The starting design is a 67-residue minibinder that lays two helices against a helical surface and neighboring loop of its target, ATPase P from the Terrabacteria group.

Target sequence: MIIEIPGYKTLDLDYLVLDYNGTIAVDGLIPPAIKERLLLLGDSFKIYVLTADTHGTAAAMCDGLPLEIMTFPSGSAMDEKLRILSSLGAKHCIAIGNGRNDVPMCQAAALSIAVMGTEGAYGKLLSECDVCTTSIADALDLLMLPKRLVATLRG

Starting binder: SPSERRERINELIRQLKLIAQLMVSIYKKLKTKGLSPEEQERLMIIFSALKKRQEKVIKELSEVESQ

Predicted complex (target, then binder):
Amino acid sequence: MIIEIPGYKTLDLDYLVLDYNGTIAVDGLIPPAIKERLLLLGDSFKIYVLTADTHGTAAAMCDGLPLEIMTFPSGSAMDEKLRILSSLGAKHCIAIGNGRNDVPMCQAAALSIAVMGTEGAYGKLLSECDVCTTSIADALDLLMLPKRLVATLRG
Amino acid sequence: SPSERRERINELIRQLKLIAQLMVSIYKKLKTKGLSPEEQERLMIIFSALKKRQEKVIKELSEVESQ
């Protein structure tokens, strides 16, 4: 998806990279309204969900969604999130997160969105991202309705 | 390969199951009293988009099976 943002950037986006806990999931659960959006966004993006969860809870919640779950050892989340995003080509990535360990991947991504949702957000992440929203639904809707994104970021 | 084809078929079937569950959930919400006209319209838009995706997934499944 190519998005021209006058006075800001021209984006050439292929990959949607999502943090799990605190971003798409609240208390380990993905709401139906978020699953609806992820299903529809699967037509436009290759979707990756990043989690340290090795017990299969994230996999069960994501069953039937057009996405890939990428896991990593706990305690190395910050470095691993950046490594995974960079391996896809950071210039073609959207990063969405809420936490301190999302800062490096959000700094590297072509487009970054901080979500100040129910579990909160790391305050300094907001200054590292292109956009912030008060819900994950609003963040995903910027991608489903990209005129909102252009209006927010244009000069 | 035959194993990649089977995995893709299984992925598509799981997507169809999820789409059906979400469409039923939306249908039930549309039957609820007290929906604003704006919420009713939004739910109908989402339902229509899910139905279009359902049709696309069914077409892809047919194409994979005919390989």

On the binder's first helix, Leu18 and Ile19 meet target Leu39, Leu22 rests against target Pro32, Lys35 and Glu36, and Arg14 pairs with target Asp63. On the second, Ala49 touches target Leu40, while Arg53 and Lys56 form salt bridges with target Asp43. Every structure and binding outcome here is computed, with nothing measured. Each change is made to the binder, always on the best design so far.

What if Leu22Arg and Ala49Pro replace the leucine against target Pro32, Lys35 and Glu36 and the alanine against target Leu40?

Prediction: A large predicted loss, with no reliable placement of the binder. Arginine brings charge into a packed position and proline disrupts helices, so either could be responsible.

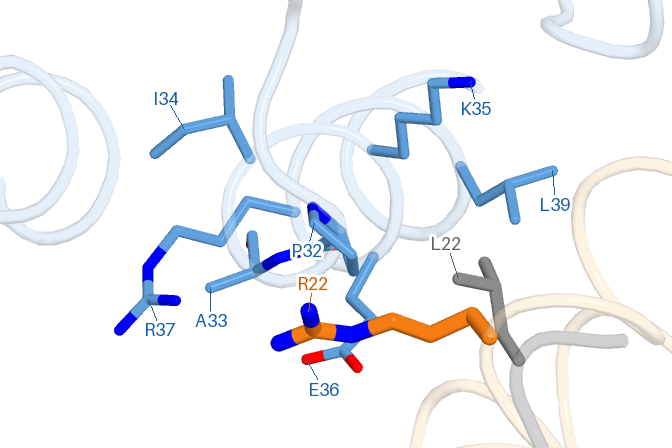
Leu22Arg overlaid on the earlier pose, with the old side chain gray, the new one orange and target residues, including Pro32, Lys35 and Glu36, blue. In every panel, a dashed line is a polar contact in that particular model; the description keeps to bonds found in a majority of the models.

Binder Arg42 lies near the like-charged target Arg37, while Arg53 pairs with target Asp43, touches target Leu39 and hydrogen-bonds to its backbone. What do Arg42Lys and Arg53His do?

Prediction: Predicted affinity falls. Lys42 has no lasting contact, and His53 touches target Leu39 and Leu40 and hydrogen-bonds to Asp43. The shorter, mostly neutral histidine loses the salt bridge and backbone bond, a likely cause, though it is not tested alone.

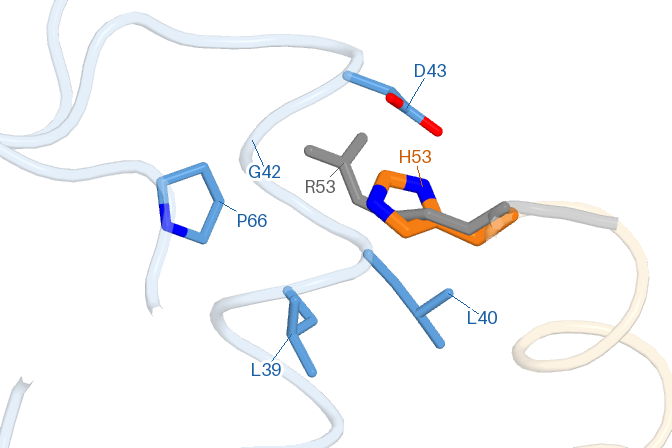
Arg53His with target Leu39, Leu40 and Asp43.

Binder Leu18 nestles among target Leu39, Gly64 and Leu65. How does Leu18Phe fare alongside Arg42Leu, near target Arg37?

Prediction: The design is far inferior by the score, and its position becomes uncertain. The rigid ring may crowd the target's loop, although Arg42Leu could contribute.

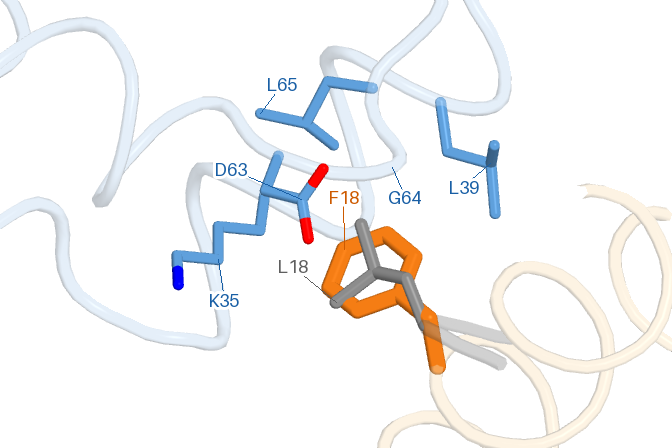
Leu18Phe with target Leu39, Gly64 and Leu65.

What about Ile26Pro, where isoleucine just grazes target Glu36, together with Arg42Glu, near target Arg37?

Prediction: The predicted effect is strongly negative, and no convincing complex forms. Glutamate could attract Arg37, but a proline distorting the first helix may outweigh any such benefit.

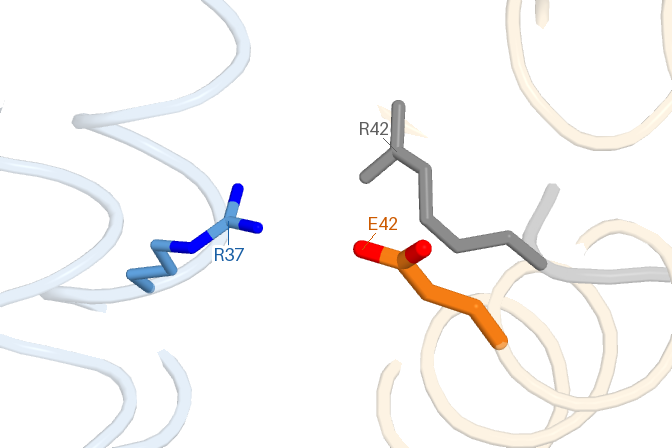
Arg42Glu with target Arg37.

What does Leu18Arg alone do at the contact with target Leu39, Gly64 and Leu65?

Prediction: Predicted affinity falls sharply, leaving no dependable pose. A charged group is probably costly to bury in this largely nonpolar spot.

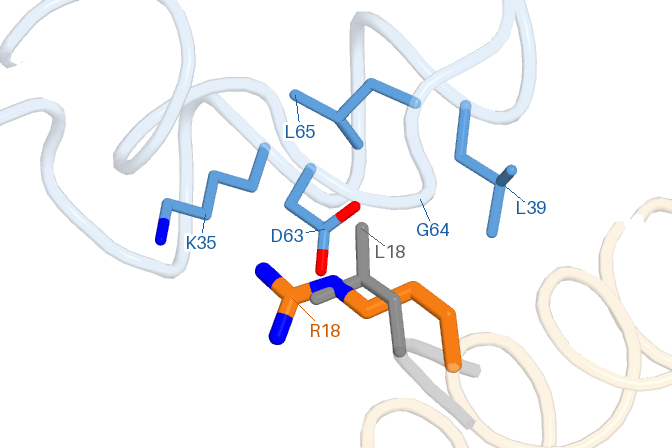
Leu18Arg beside target Leu39, Gly64 and Leu65.

And Leu18His, against the same target residues?

Prediction: Another large predicted loss, again without a clear placement. A flat, polar ring seems a poor substitute for leucine's branched hydrocarbon.

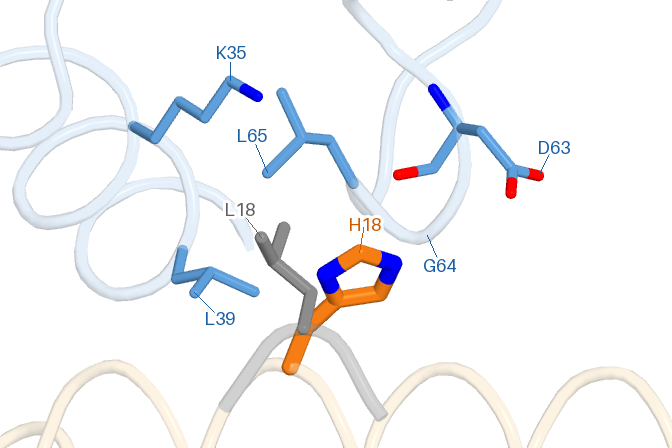
Leu18His beside target Leu39, Gly64 and Leu65.

Suppose Ala49Lys alters the contact with target Leu40, and Arg53Glu those with target Leu39 and Asp43. What follows?

Prediction: By the score this design is much inferior, and its pose is unresolved. Glutamate would likely repel Asp43, while lysine puts charge beside a leucine. Their effects cannot be separated.

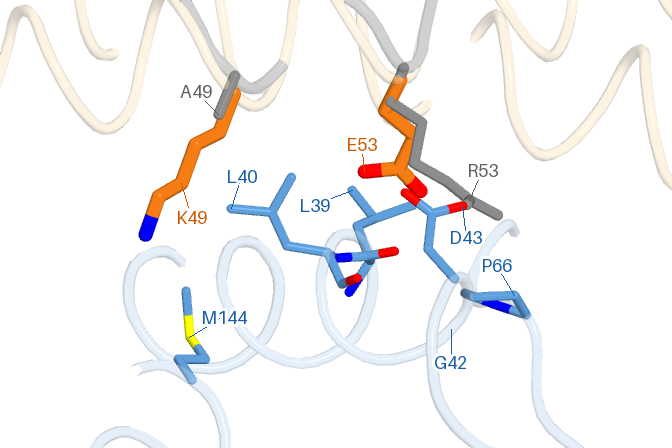
Ala49Lys and Arg53Glu overlaid on the earlier pose, with target Leu39, Leu40 and Asp43.

Binder Ile19 leans on target Leu39. What comes of Ile19Val?

Prediction: The predicted loss is large, and the binder cannot be placed with confidence. Valine is only one carbon smaller, which suggests that reaching Leu39 matters, but no contacts are available to explain so large an effect.

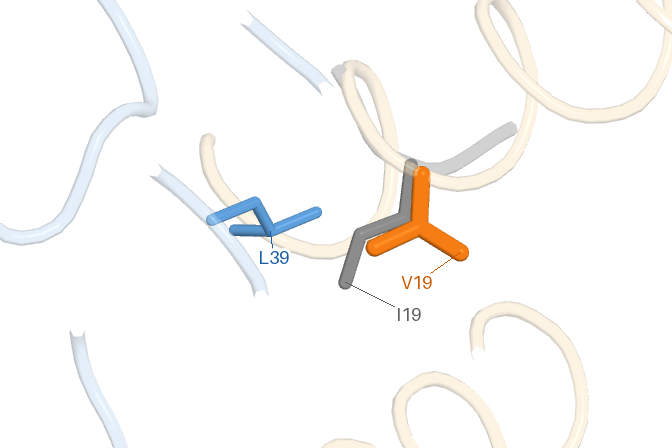
Ile19Val with target Leu39.

What happens when Arg14Asn replaces the salt-bridge partner of target Asp63?

Prediction: The predicted effect is negative. Asn14 still hydrogen-bonds to Asp63, but a neutral amide probably holds the carboxylate less well than arginine's positive charge.

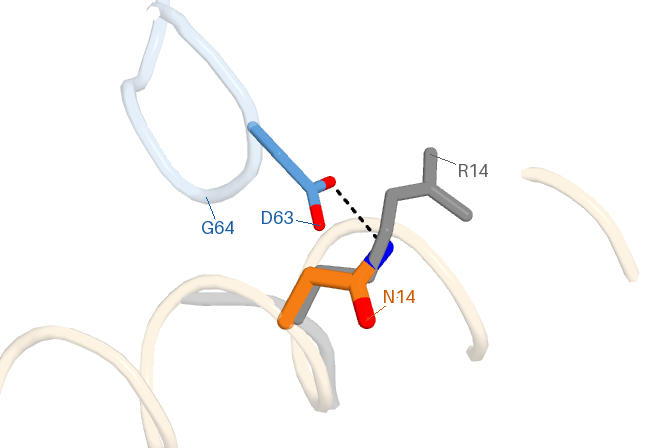
Arg14Asn with target Asp63 and Gly64.

How does Leu18Arg, at target Leu39, Gly64 and Leu65, combine with Ala49Leu, at target Leu40?

Prediction: Predicted affinity falls steeply, and no trustworthy pose emerges. Leu18Arg does this by itself, so the design says little about leucine at position 49.

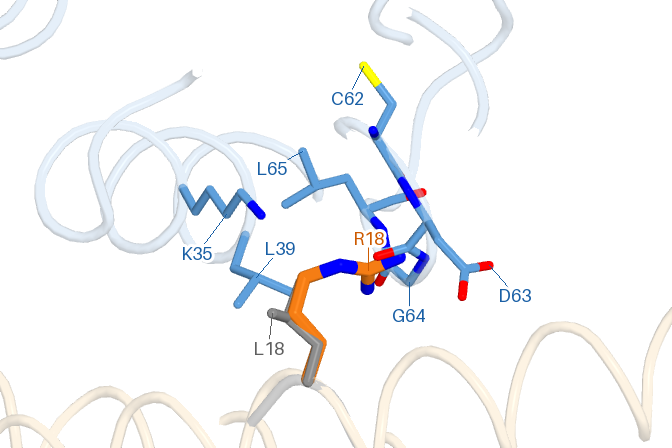
Leu18Arg overlaid on the earlier pose, near target Leu39, Gly64 and Leu65.

Binder Gln15 lies against Gly64 in the target's loop. What does Gln15Met do?

Prediction: Predicted affinity rises. Met15 now touches target Leu39 and Pro66, and its flexible, nonpolar chain plausibly suits them better than an amide does. Binder Arg53 stops packing against Leu39, yet this becomes the best design so far, and Met15 is carried forward.

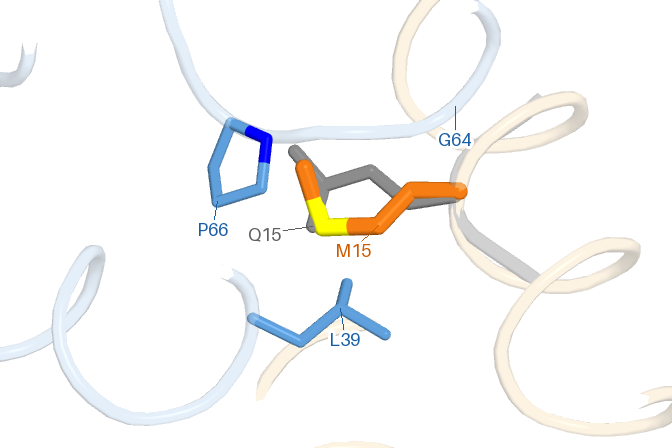
Gln15Met with target Leu39, Gly64 and Pro66.

What if Arg14Tyr replaces the arginine paired with target Asp63?

Prediction: A large predicted loss, with the binding arrangement in doubt. Like asparagine, tyrosine gives up the charge, and its bulky ring may also fit poorly against the loop.

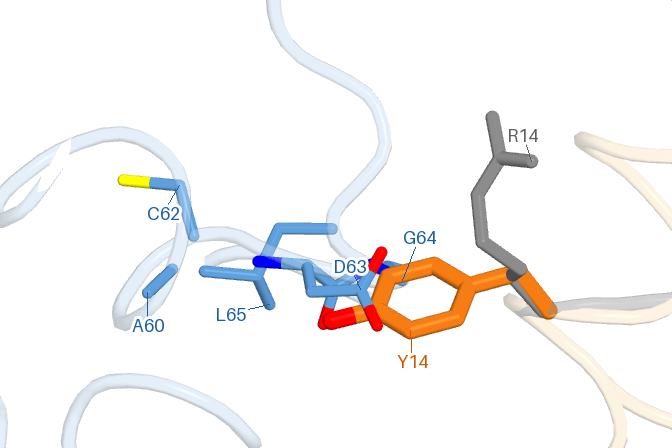
Arg14Tyr overlaid on the earlier pose, near target Asp63 and Gly64.

Binder Leu22 meets target Pro32, Lys35 and Glu36, and binder Leu50 meets target Leu39 and Leu40. How do Leu22Ile and Leu50Ala fare?

Prediction: They are far inferior by the score, with no settled pose. Isoleucine branches closer to the backbone and alanine removes bulk, so packing may suffer on either helix or both.

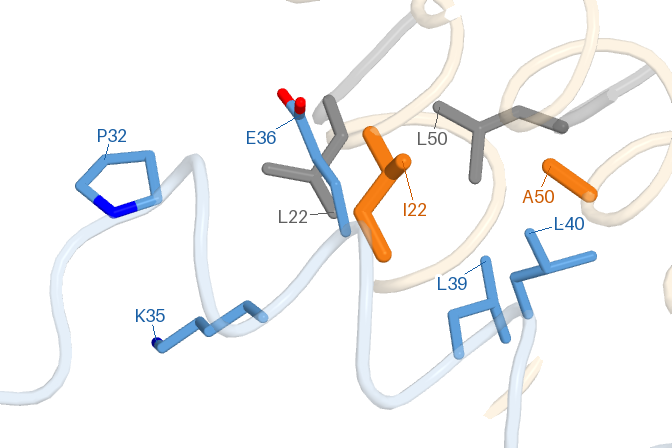
Leu22Ile and Leu50Ala with target Pro32, Glu36, Leu39 and Leu40.

Binder Ser25 has no lasting target contact, and Ala49 touches target Leu40. What comes of Ser25Met with Ala49Met?

Prediction: A predicted gain, and both changes join Met15 in the best design so far. Met25 reaches target Pro32, while Met49 keeps target Leu40 and adds Met144. Covering more nonpolar surface probably helps, though neither change can be credited separately.

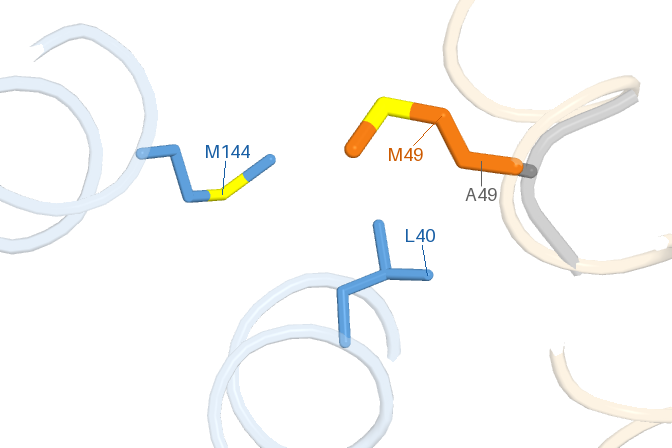
Ala49Met with target Leu40 and Met144.

What about Leu18Glu, at target Leu39, Gly64 and Leu65, plus Arg42Thr, where arginine now has no regular target partner?

Prediction: The predicted effect is strongly negative, and the pose is unreliable. Burying a carboxylate is the likelier cause, in keeping with the other replacements of Leu18.

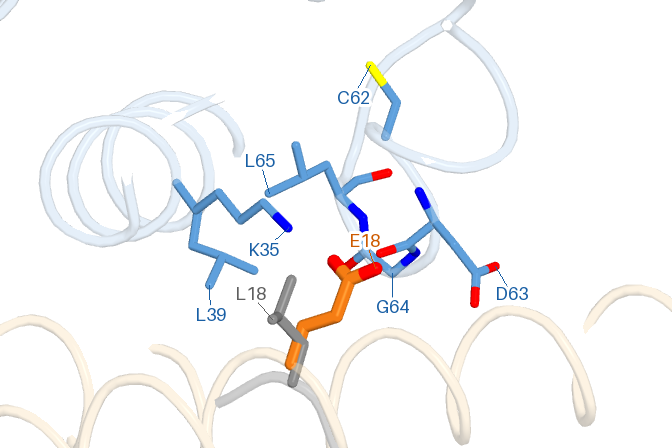
Leu18Glu overlaid on the earlier pose, near target Leu39, Asp63 and Leu65.

Binder Ala20 makes no consistent contact with the target. What does Ala20Gly do?

Prediction: Predicted affinity is about the same, and the change is not kept. Gly20 also stays out of contact, and the helix apparently tolerates its flexibility.

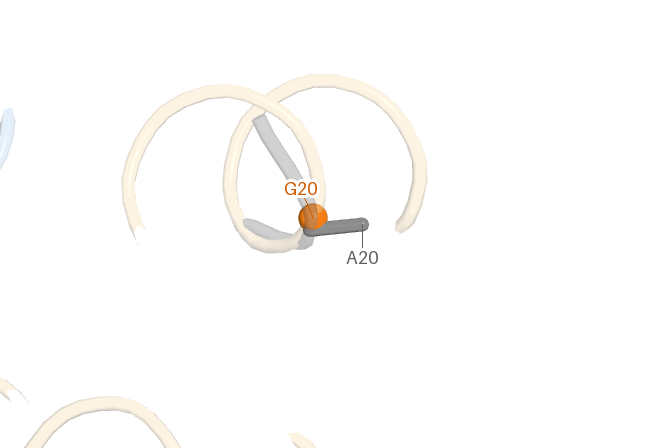
Ala20Gly, with no target residue near enough to draw.

And Lys59Val, at a second-helix position that does not engage the target?

Prediction: The design is roughly level by the score, so Lys59 stays. Valine finds no partner either, probably because it is too far from the interface.

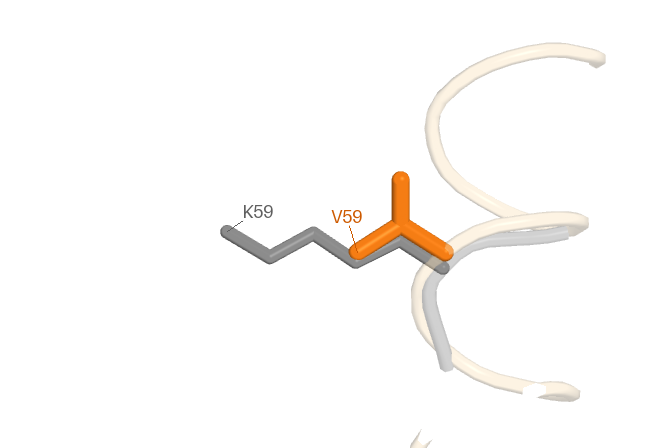
Lys59Val, with no target residue in range.

How does Leu43Gln fare, given that this leucine has no stable target contact?

Prediction: The predicted effect is neutral, and Leu43 is retained. Glutamine likewise stays clear of the target, so polarity here seems to matter little.

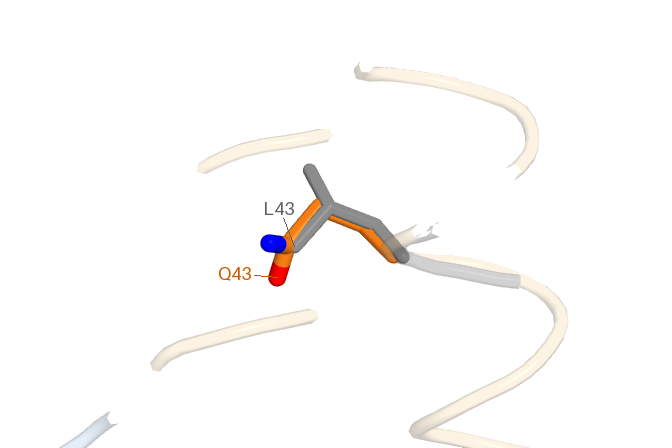
Leu43Gln, with no target residue close enough to show.

Binder Leu22 sits against target Pro32, Lys35 and Glu36, and binder Ile26 now rests on Glu36 too. What do Leu22Val and Ile26Leu do?

Prediction: Predicted affinity falls greatly, with no credible placement. Both positions remain hydrophobic, which suggests that length and branching matter at one or both.

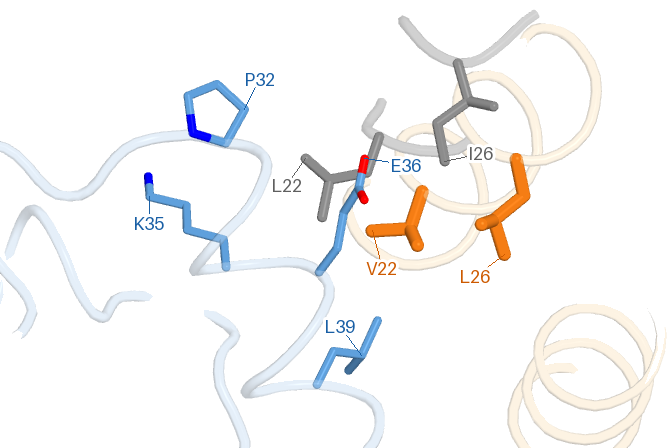
Leu22Val and Ile26Leu with target Pro32, Lys35 and Glu36.

The best design overall carries Gln15Met, Ser25Met and Ala49Met. It is far superior to the start by the score, and its interface is predicted with confidence.

Final binder: SPSERRERINELIRMLKLIAQLMVMIYKKLKTKGLSPEEQERLMIIFSMLKKRQEKVIKELSEVESQ

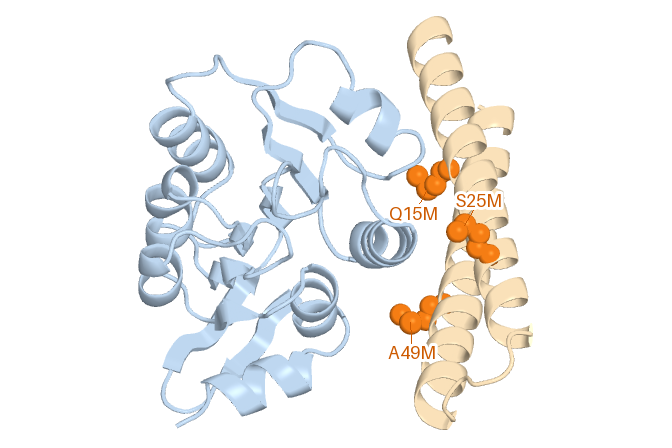
The whole final complex, target pale blue and binder pale orange, with the side chains from Gln15Met, Ser25Met and Ala49Met as orange spheres.

For this target, the predictions favor a closely fitted hydrophobic center. Binder Leu18, Ile19 and Leu50 gather around target Leu39, Leu22 lies against target Pro32, Lys35 and Glu36, and Ile26 and Ile46 also meet that glutamate. Long, flexible nonpolar side chains extend the patch: methionine at binder position 15 toward target Pro66, and methionines at 25 and 49, tested only together, toward target Pro32 and Met144. Positive side chains suit the acidic flanks, with binder Arg14 at target Asp63 and binder Arg53 and Lys56 at target Asp43.

The predictions argue against polar or charged residues at binder position 18, shortening Ile19 and removing the charge at 14. From paired changes, and so less firmly, they also disfavor phenylalanine at 18, replacing Arg53, reshaping Leu22, Ile26 or Leu50, and putting proline in either helix. The changes tried away from the interface, at 20, 43 and 59, make little predicted difference.